The binder, a nanobody, covers a patch of helices and adjoining loops on a BadM/Rrf2 family transcriptional regulator from the Terrabacteria group. The patch mixes acidic side chains, glutamines and some nonpolar surface. All structures and changes in binding described here are computed, not measured.

Target: MQLNKTTDYAVRIVMFLSQQNDIVTSEEISEATQVSKNYIMRILRKLSKAGLLKMVRGTKGGFQVAKPADEISLYDVIVIMEPTIQINPCLEDEEDCSLYATGSCPVRRFYLSLQEELESKLKSTTIEKLKNSGGGVRYLDSS

Starting binder: QVQLQESGGGLVQPGGSLRLSCAASGTTIGMSAMGWYRQAPGKERELVASINEYGDTRYAESVEGRFTISRDNVKNTLYLQMNSLKPEDTAMYYCRDLWDRSWGQGTQVTVSS

The two are predicted to dock like this:
Amino acid sequence: MQLNKTTDYAVRIVMFLSQQNDIVTSEEISEATQVSKNYIMRILRKLSKAGLLKMVRGTKGGFQVAKPADEISLYDVIVIMEPTIQINPCLEDEEDCSLYATGSCPVRRFYLSLQEELESKLKSTTIEKLKNSGGGVRYLDSS
Amino acid sequence: QVQLQESGGGLVQPGGSLRLSCAASGTTIGMSAMGWYRQAPGKERELVASINEYGDTRYAESVEGRFTISRDNVKNTLYLQMNSLKPEDTAMYYCRDLWDRSWGQGTQVTVSS
Repeated sequence: MQLNKTTDYAVRIVMFLSQQNDIVTSEEISEATQVSKNYIMRILRKLSKAGLLKMVRGTKGGFQVAKPADEISLYDVIVIMEPTIQINPCLEDEEDCSLYATGSCPVRRFYLSLQEELESKLKSTTIEKLKNSGGGVRYLDSS
Repeated sequence: QVQLQESGGGLVQPGGSLRLSCAASGTTIGMSAMGWYRQAPGKERELVASINEYGDTRYAESVEGRFTISRDNVKNTLYLQMNSLKPEDTAMYYCRDLWDRSWGQGTQVTVSS
């Protein structure tokens, strides 16, 4: 499974906005994230429709996160932006399974277990955790 | 708290060069998205160059090919090399941490014959 480019942009946008205390214009979001103008409004609107962002109308419309960073997971962003996160068609519809498997098939059971582990990891990985694990370290050595 | 101090501005003739510096504290420039903005009299501030935490750079069309953004992670300093300067480049130049959204105080660049 490979995430779409726009999904990576969406994660970056949510990471950026979760650190802001105010409404931010789409132009400033584009500048800070280097997400191009070609993608930015489509992503922002999609995230707003799904309830992760608030879109504020006005002369210069803006965006902010709808929830605190510890209440937004990678799972939340990815399922909005991706058509599926299933690792195999067998997990969606048994009729589409090339193994012709039922719930008793050992290969299908393994895929189900792996899928559950993947989803559990994504759900437990909040934007707040990502900020704390990889955010820029402010280091003031003798400055 | 992020603090940014620009330097290196001045008066230069058209076609000349300047290198702006931005000394940073309260942030690690090598792990931050940083940008240079400028504001000419009577105009809004505009982004002229940025560099993200991965080293990817972006430039405004008006300066591409003439300006180069770079950084020195040991000195925690952001740079803007400005070559082939034109009178239209005359502005106050600002360093910015793009995610903290903090500004420096600015350094004046004046290009005149």

Residues are numbered sequentially along each chain, without an antibody numbering scheme. At the start, the binder's CDR3 lies against the target's R12 to A32 stretch, its framework meets target E31, and its CDR2 gathers around target Q34.

The first round makes W99->N in CDR3, which is predicted to impair binding severely. The tryptophan lies against target R12, M15, F16, Q19 and A32, and hydrogen-bonds to Q20 through its own backbone and to the backbone of A32. With asparagine, no reliable pose emerges. A small polar side chain probably cannot replace the broad ring surface.

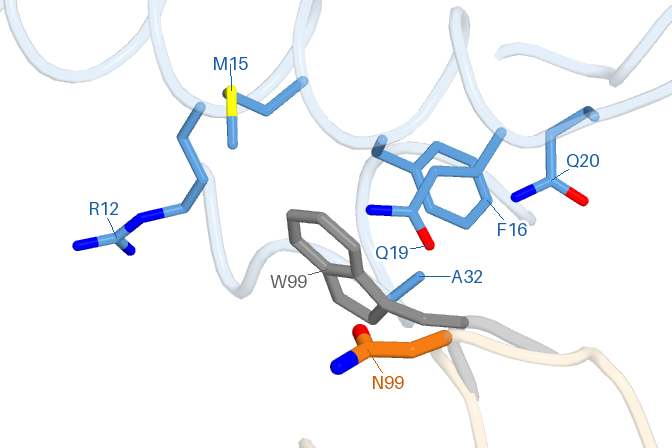
W99->N laid onto the earlier pose near target R12, M15, F16 and A32, with the old side chain gray, the new one orange and target residues blue. The close-ups each come from a single predicted structure, whose polar contacts are dashed; some don't hold up in repeat predictions, and the text doesn't count them.

Next, R58->L in CDR2 is computed to be about equivalent to the running best. Both side chains rest against target Q34, although the pose shifts. Leucine may stand in for the nonpolar part of arginine here, but the mutation is not kept.

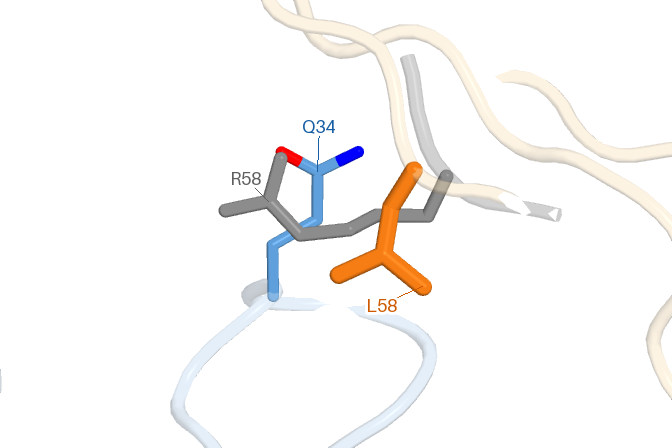
R58->L beside target Q34.

From what the model says, N52->T, also in CDR2, likely diminishes binding. Asparagine both touches and hydrogen-bonds to target Q34, while threonine only touches it, in a shifted pose. The shorter, branched side chain may fit less well, so the missing bond need not be the cause.

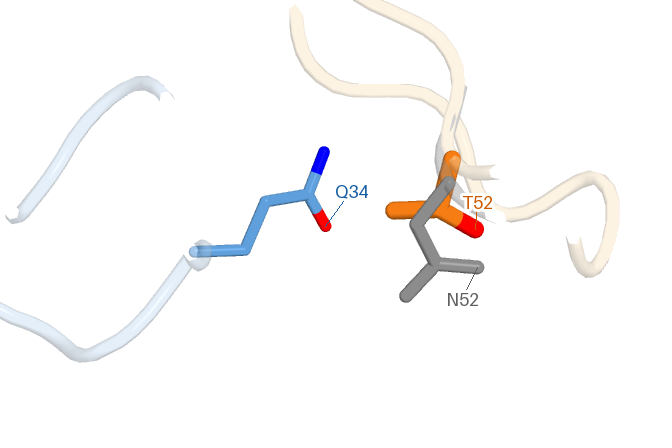
N52->T beside target Q34.

Once R101->K is in CDR3, predicted affinity is far lower. Arginine forms salt bridges with target D22 and E28, hydrogen-bonds to Q20 and leans on V24. Lysine keeps the charge yet yields no dependable pose, which suggests that arginine's reach and wide guanidinium group matter.

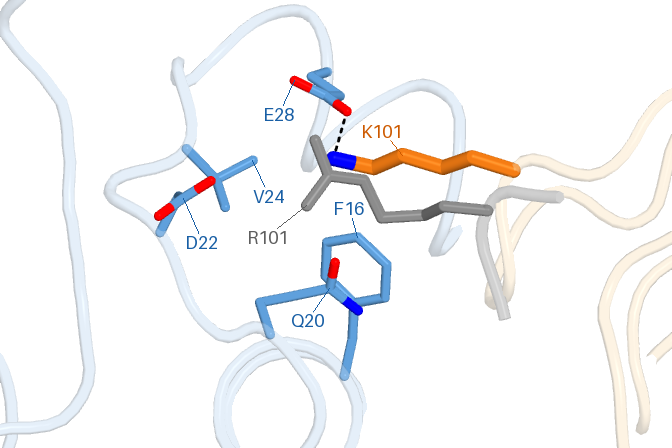
R101->K among target F16, Q20, D22, V24 and E28.

Adding M31->K to CDR1 should, by the prediction, make binding tighter. Methionine only grazes V137, near the target's C-terminus, whereas lysine hydrogen-bonds to that residue's backbone. A flexible side chain ending in a donor plausibly suits an exposed backbone carbonyl. This variant becomes the running best.

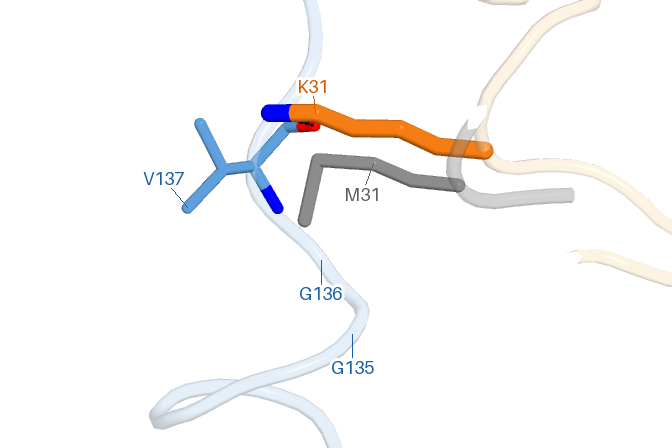
M31->K near target G135, G136 and V137.

According to the prediction, the CDR3 variant L98->Q binds far worse than the running best. Glutamine still sits against target A32, as leucine does, but the backbone hydrogen bond from binder D56 to target Q34 disappears. A polar amide is probably a poor partner for alanine's methyl group.

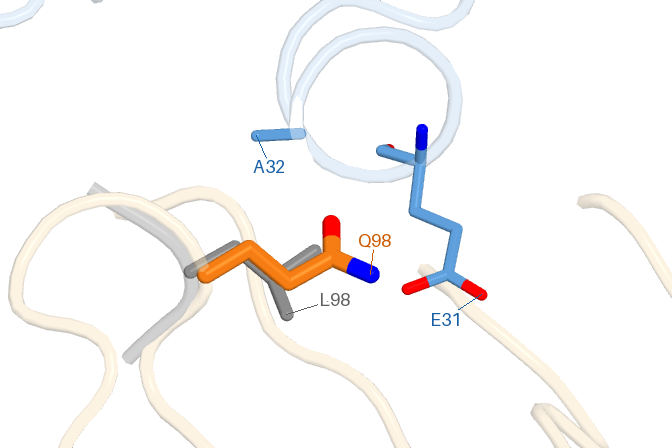
L98->Q beside target E31 and A32.

The following round returns to CDR3 with R101->N, which impairs modelled binding. Arginine's salt bridges to target D22 and E28 and its contact with V24 give way to no lasting contact, and the binder adopts a different pose. Short, neutral asparagine seems unable to span the acidic pair.

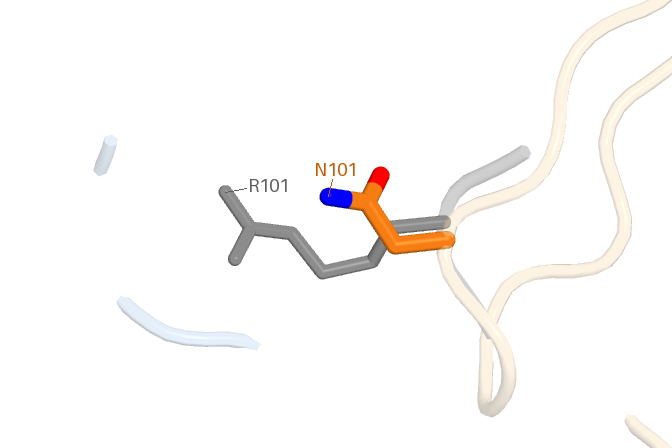
R101->N, with the old binder laid onto the new pose and no target residue close enough to be drawn.

Set against the running best, N52->H in CDR2 is predicted to be roughly equivalent. Histidine stays against target Q34 but gives up asparagine's hydrogen bond, and the bonds from binder S50 and D56 to Q34 go too. The contacts do not explain this tolerance, but it argues against blaming the threonine result on a lost bond alone. N52 stays.

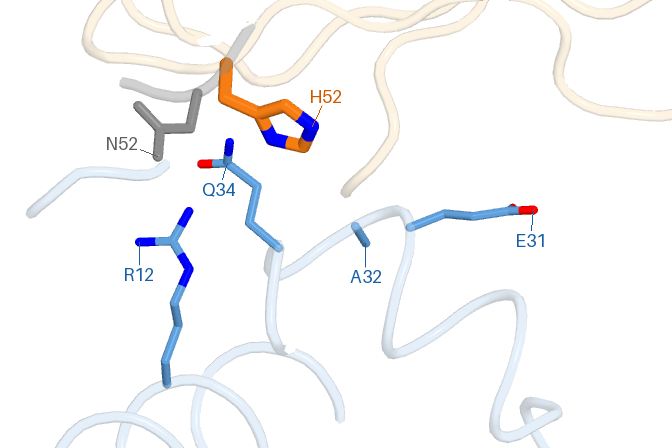
N52->H near target R12, E31, A32 and Q34.

The model indicates that D100->K in CDR3 likely enhances binding. Neither side chain holds a steady contact with the target, and the pose shifts, so no direct interaction accounts for the gain. Reversing the charge may suit a loop that approaches target D22 and E28. The mutation joins M31->K in the running best.

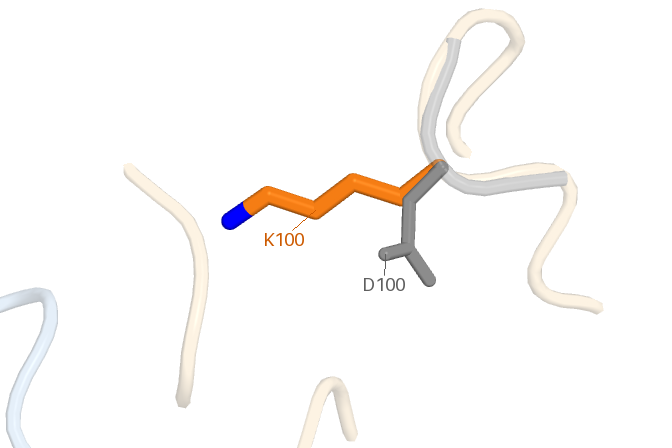
D100->K, with no target residue close enough to be drawn.

With R58->D in CDR2, affinity is expected to be much lower. Arginine rests on target Q34, whereas aspartate, in a shifted pose, touches S36 and K37 and hydrogen-bonds to S36 and the K37 backbone. These new contacts apparently do not make up for leaving Q34 and disturbing the pose.

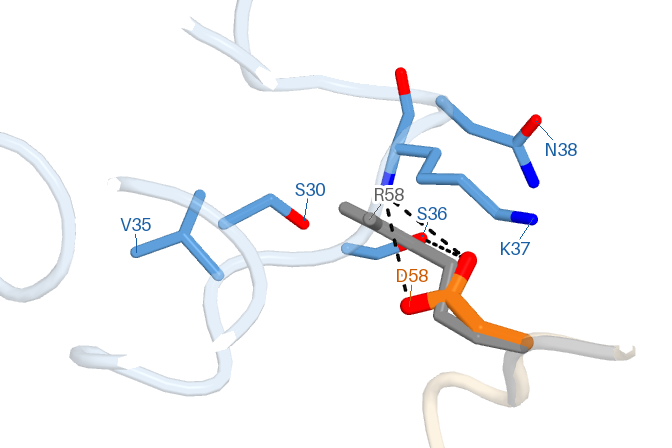
R58->D near target S36, K37 and N38, with the old binder laid onto the new pose.

Introducing A33->Y in CDR1 is predicted to make binding far weaker. Alanine scarcely reaches target A32, while tyrosine presses on A32 and Q34 and hydrogen-bonds to Q34. The pose shifts, giving binder W99 new contacts with target Q19 and T33, and binder R101 a contact with F16. However, binder Y37 and L47 no longer lie against target E31, and binder S50 loses its bond to Q34. The bulky ring may lever the framework away.

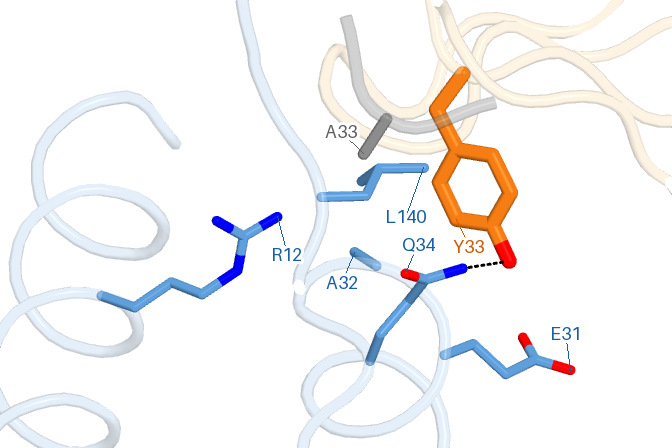
A33->Y near target R12, E31, A32 and Q34.

Tried again, R58->L gives a variant predicted to bind worse than the running best. As before, leucine and arginine both lie against target Q34, so the contacts offer no explanation. The binder now carries K31 and K100, and a substitution tolerated in one background may not be in another.

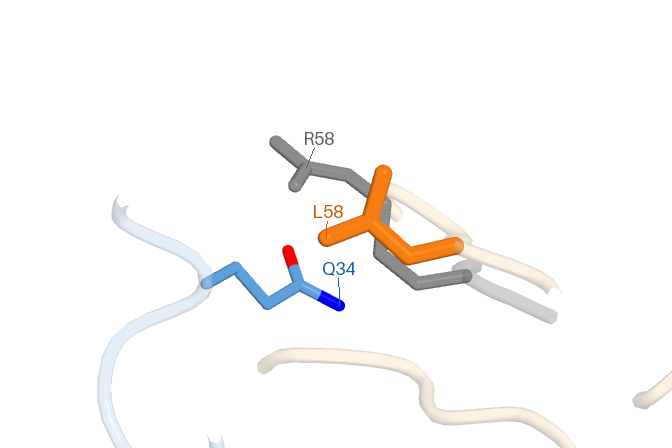
R58->L beside target Q34.

Another round makes R96->H in CDR3, which impairs predicted binding heavily. Arginine forms a salt bridge with target E28, but histidine, shorter and mostly uncharged, makes no steady contact. Binder L98 picks up target E31 while binder W99 stops resting on A32, so the lost bridge may also unsettle the loop.

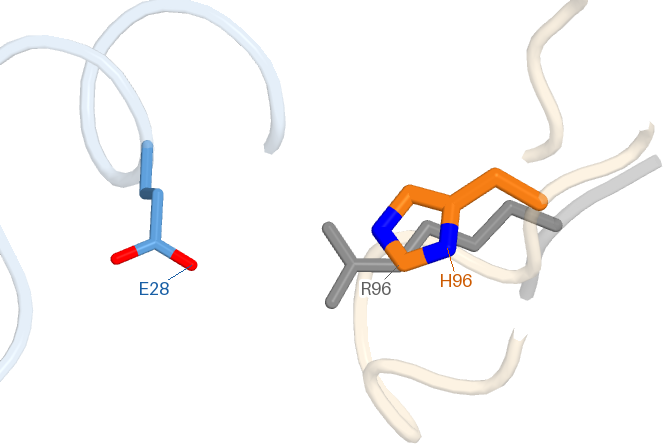
R96->H beside target E28.

Compared with the running best, L98->V in CDR3 is computed to be far worse. Leucine covers target A32, and with valine the model finds no trustworthy pose. Nonpolar character alone seems insufficient, perhaps because valine is shorter and branches next to the backbone.

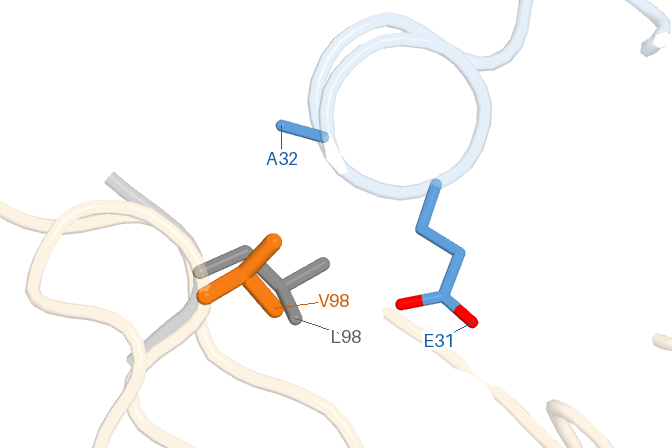
L98->V beside target E31 and A32.

By the model's account, L98->F likely diminishes binding greatly. Phenylalanine keeps leucine's contact with target A32 and extends to E31, but binder W99 loses both its packing against A32 and its hydrogen bond to that backbone. The ring may crowd its neighbor. Together with glutamine and valine, this suggests a site particular about both polarity and shape.

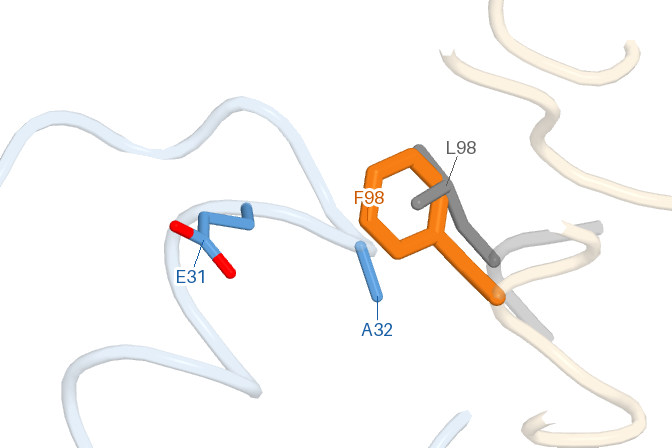
L98->F beside target E31 and A32.

The best design overall carries M31->K and D100->K. It is predicted to bind far better than the start, and the model is confident of its interface, which includes a salt bridge from binder E53 to target R12.

Final binder: QVQLQESGGGLVQPGGSLRLSCAASGTTIGKSAMGWYRQAPGKERELVASINEYGDTRYAESVEGRFTISRDNVKNTLYLQMNSLKPEDTAMYYCRDLWKRSWGQGTQVTVSS

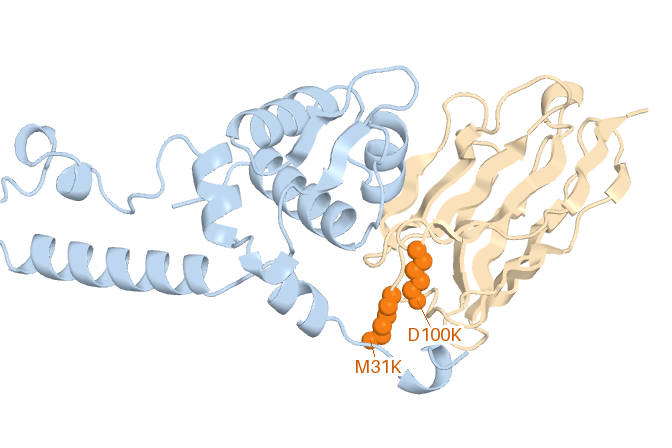
The whole final complex, with the target pale blue, the binder pale orange and the side chains that differ from the start as orange spheres.

For this target, the predictions favor keeping the CDR3 core intact: a large aromatic at binder 99 across target R12, M15, F16, Q19 and A32, leucine at 98 against A32, and arginines at 96 and 101 facing target E28 and, for the latter, D22. Around target Q34, they favor arginine at binder 58 and either asparagine or histidine at 52. Binder Y37 and L47 meet target E31, though neither is tested by mutation.

The predicted gains lie at the margins, with lysine at binder 31 and 100, although only the former comes with a new direct contact. The predictions disfavor bulk at binder 33, an acid at 58, threonine at 52 and the replacements tried at 96, 98, 99 and 101, even conservative ones. Extra contacts are a poor guide here when they come at the expense of those already holding the binder in place.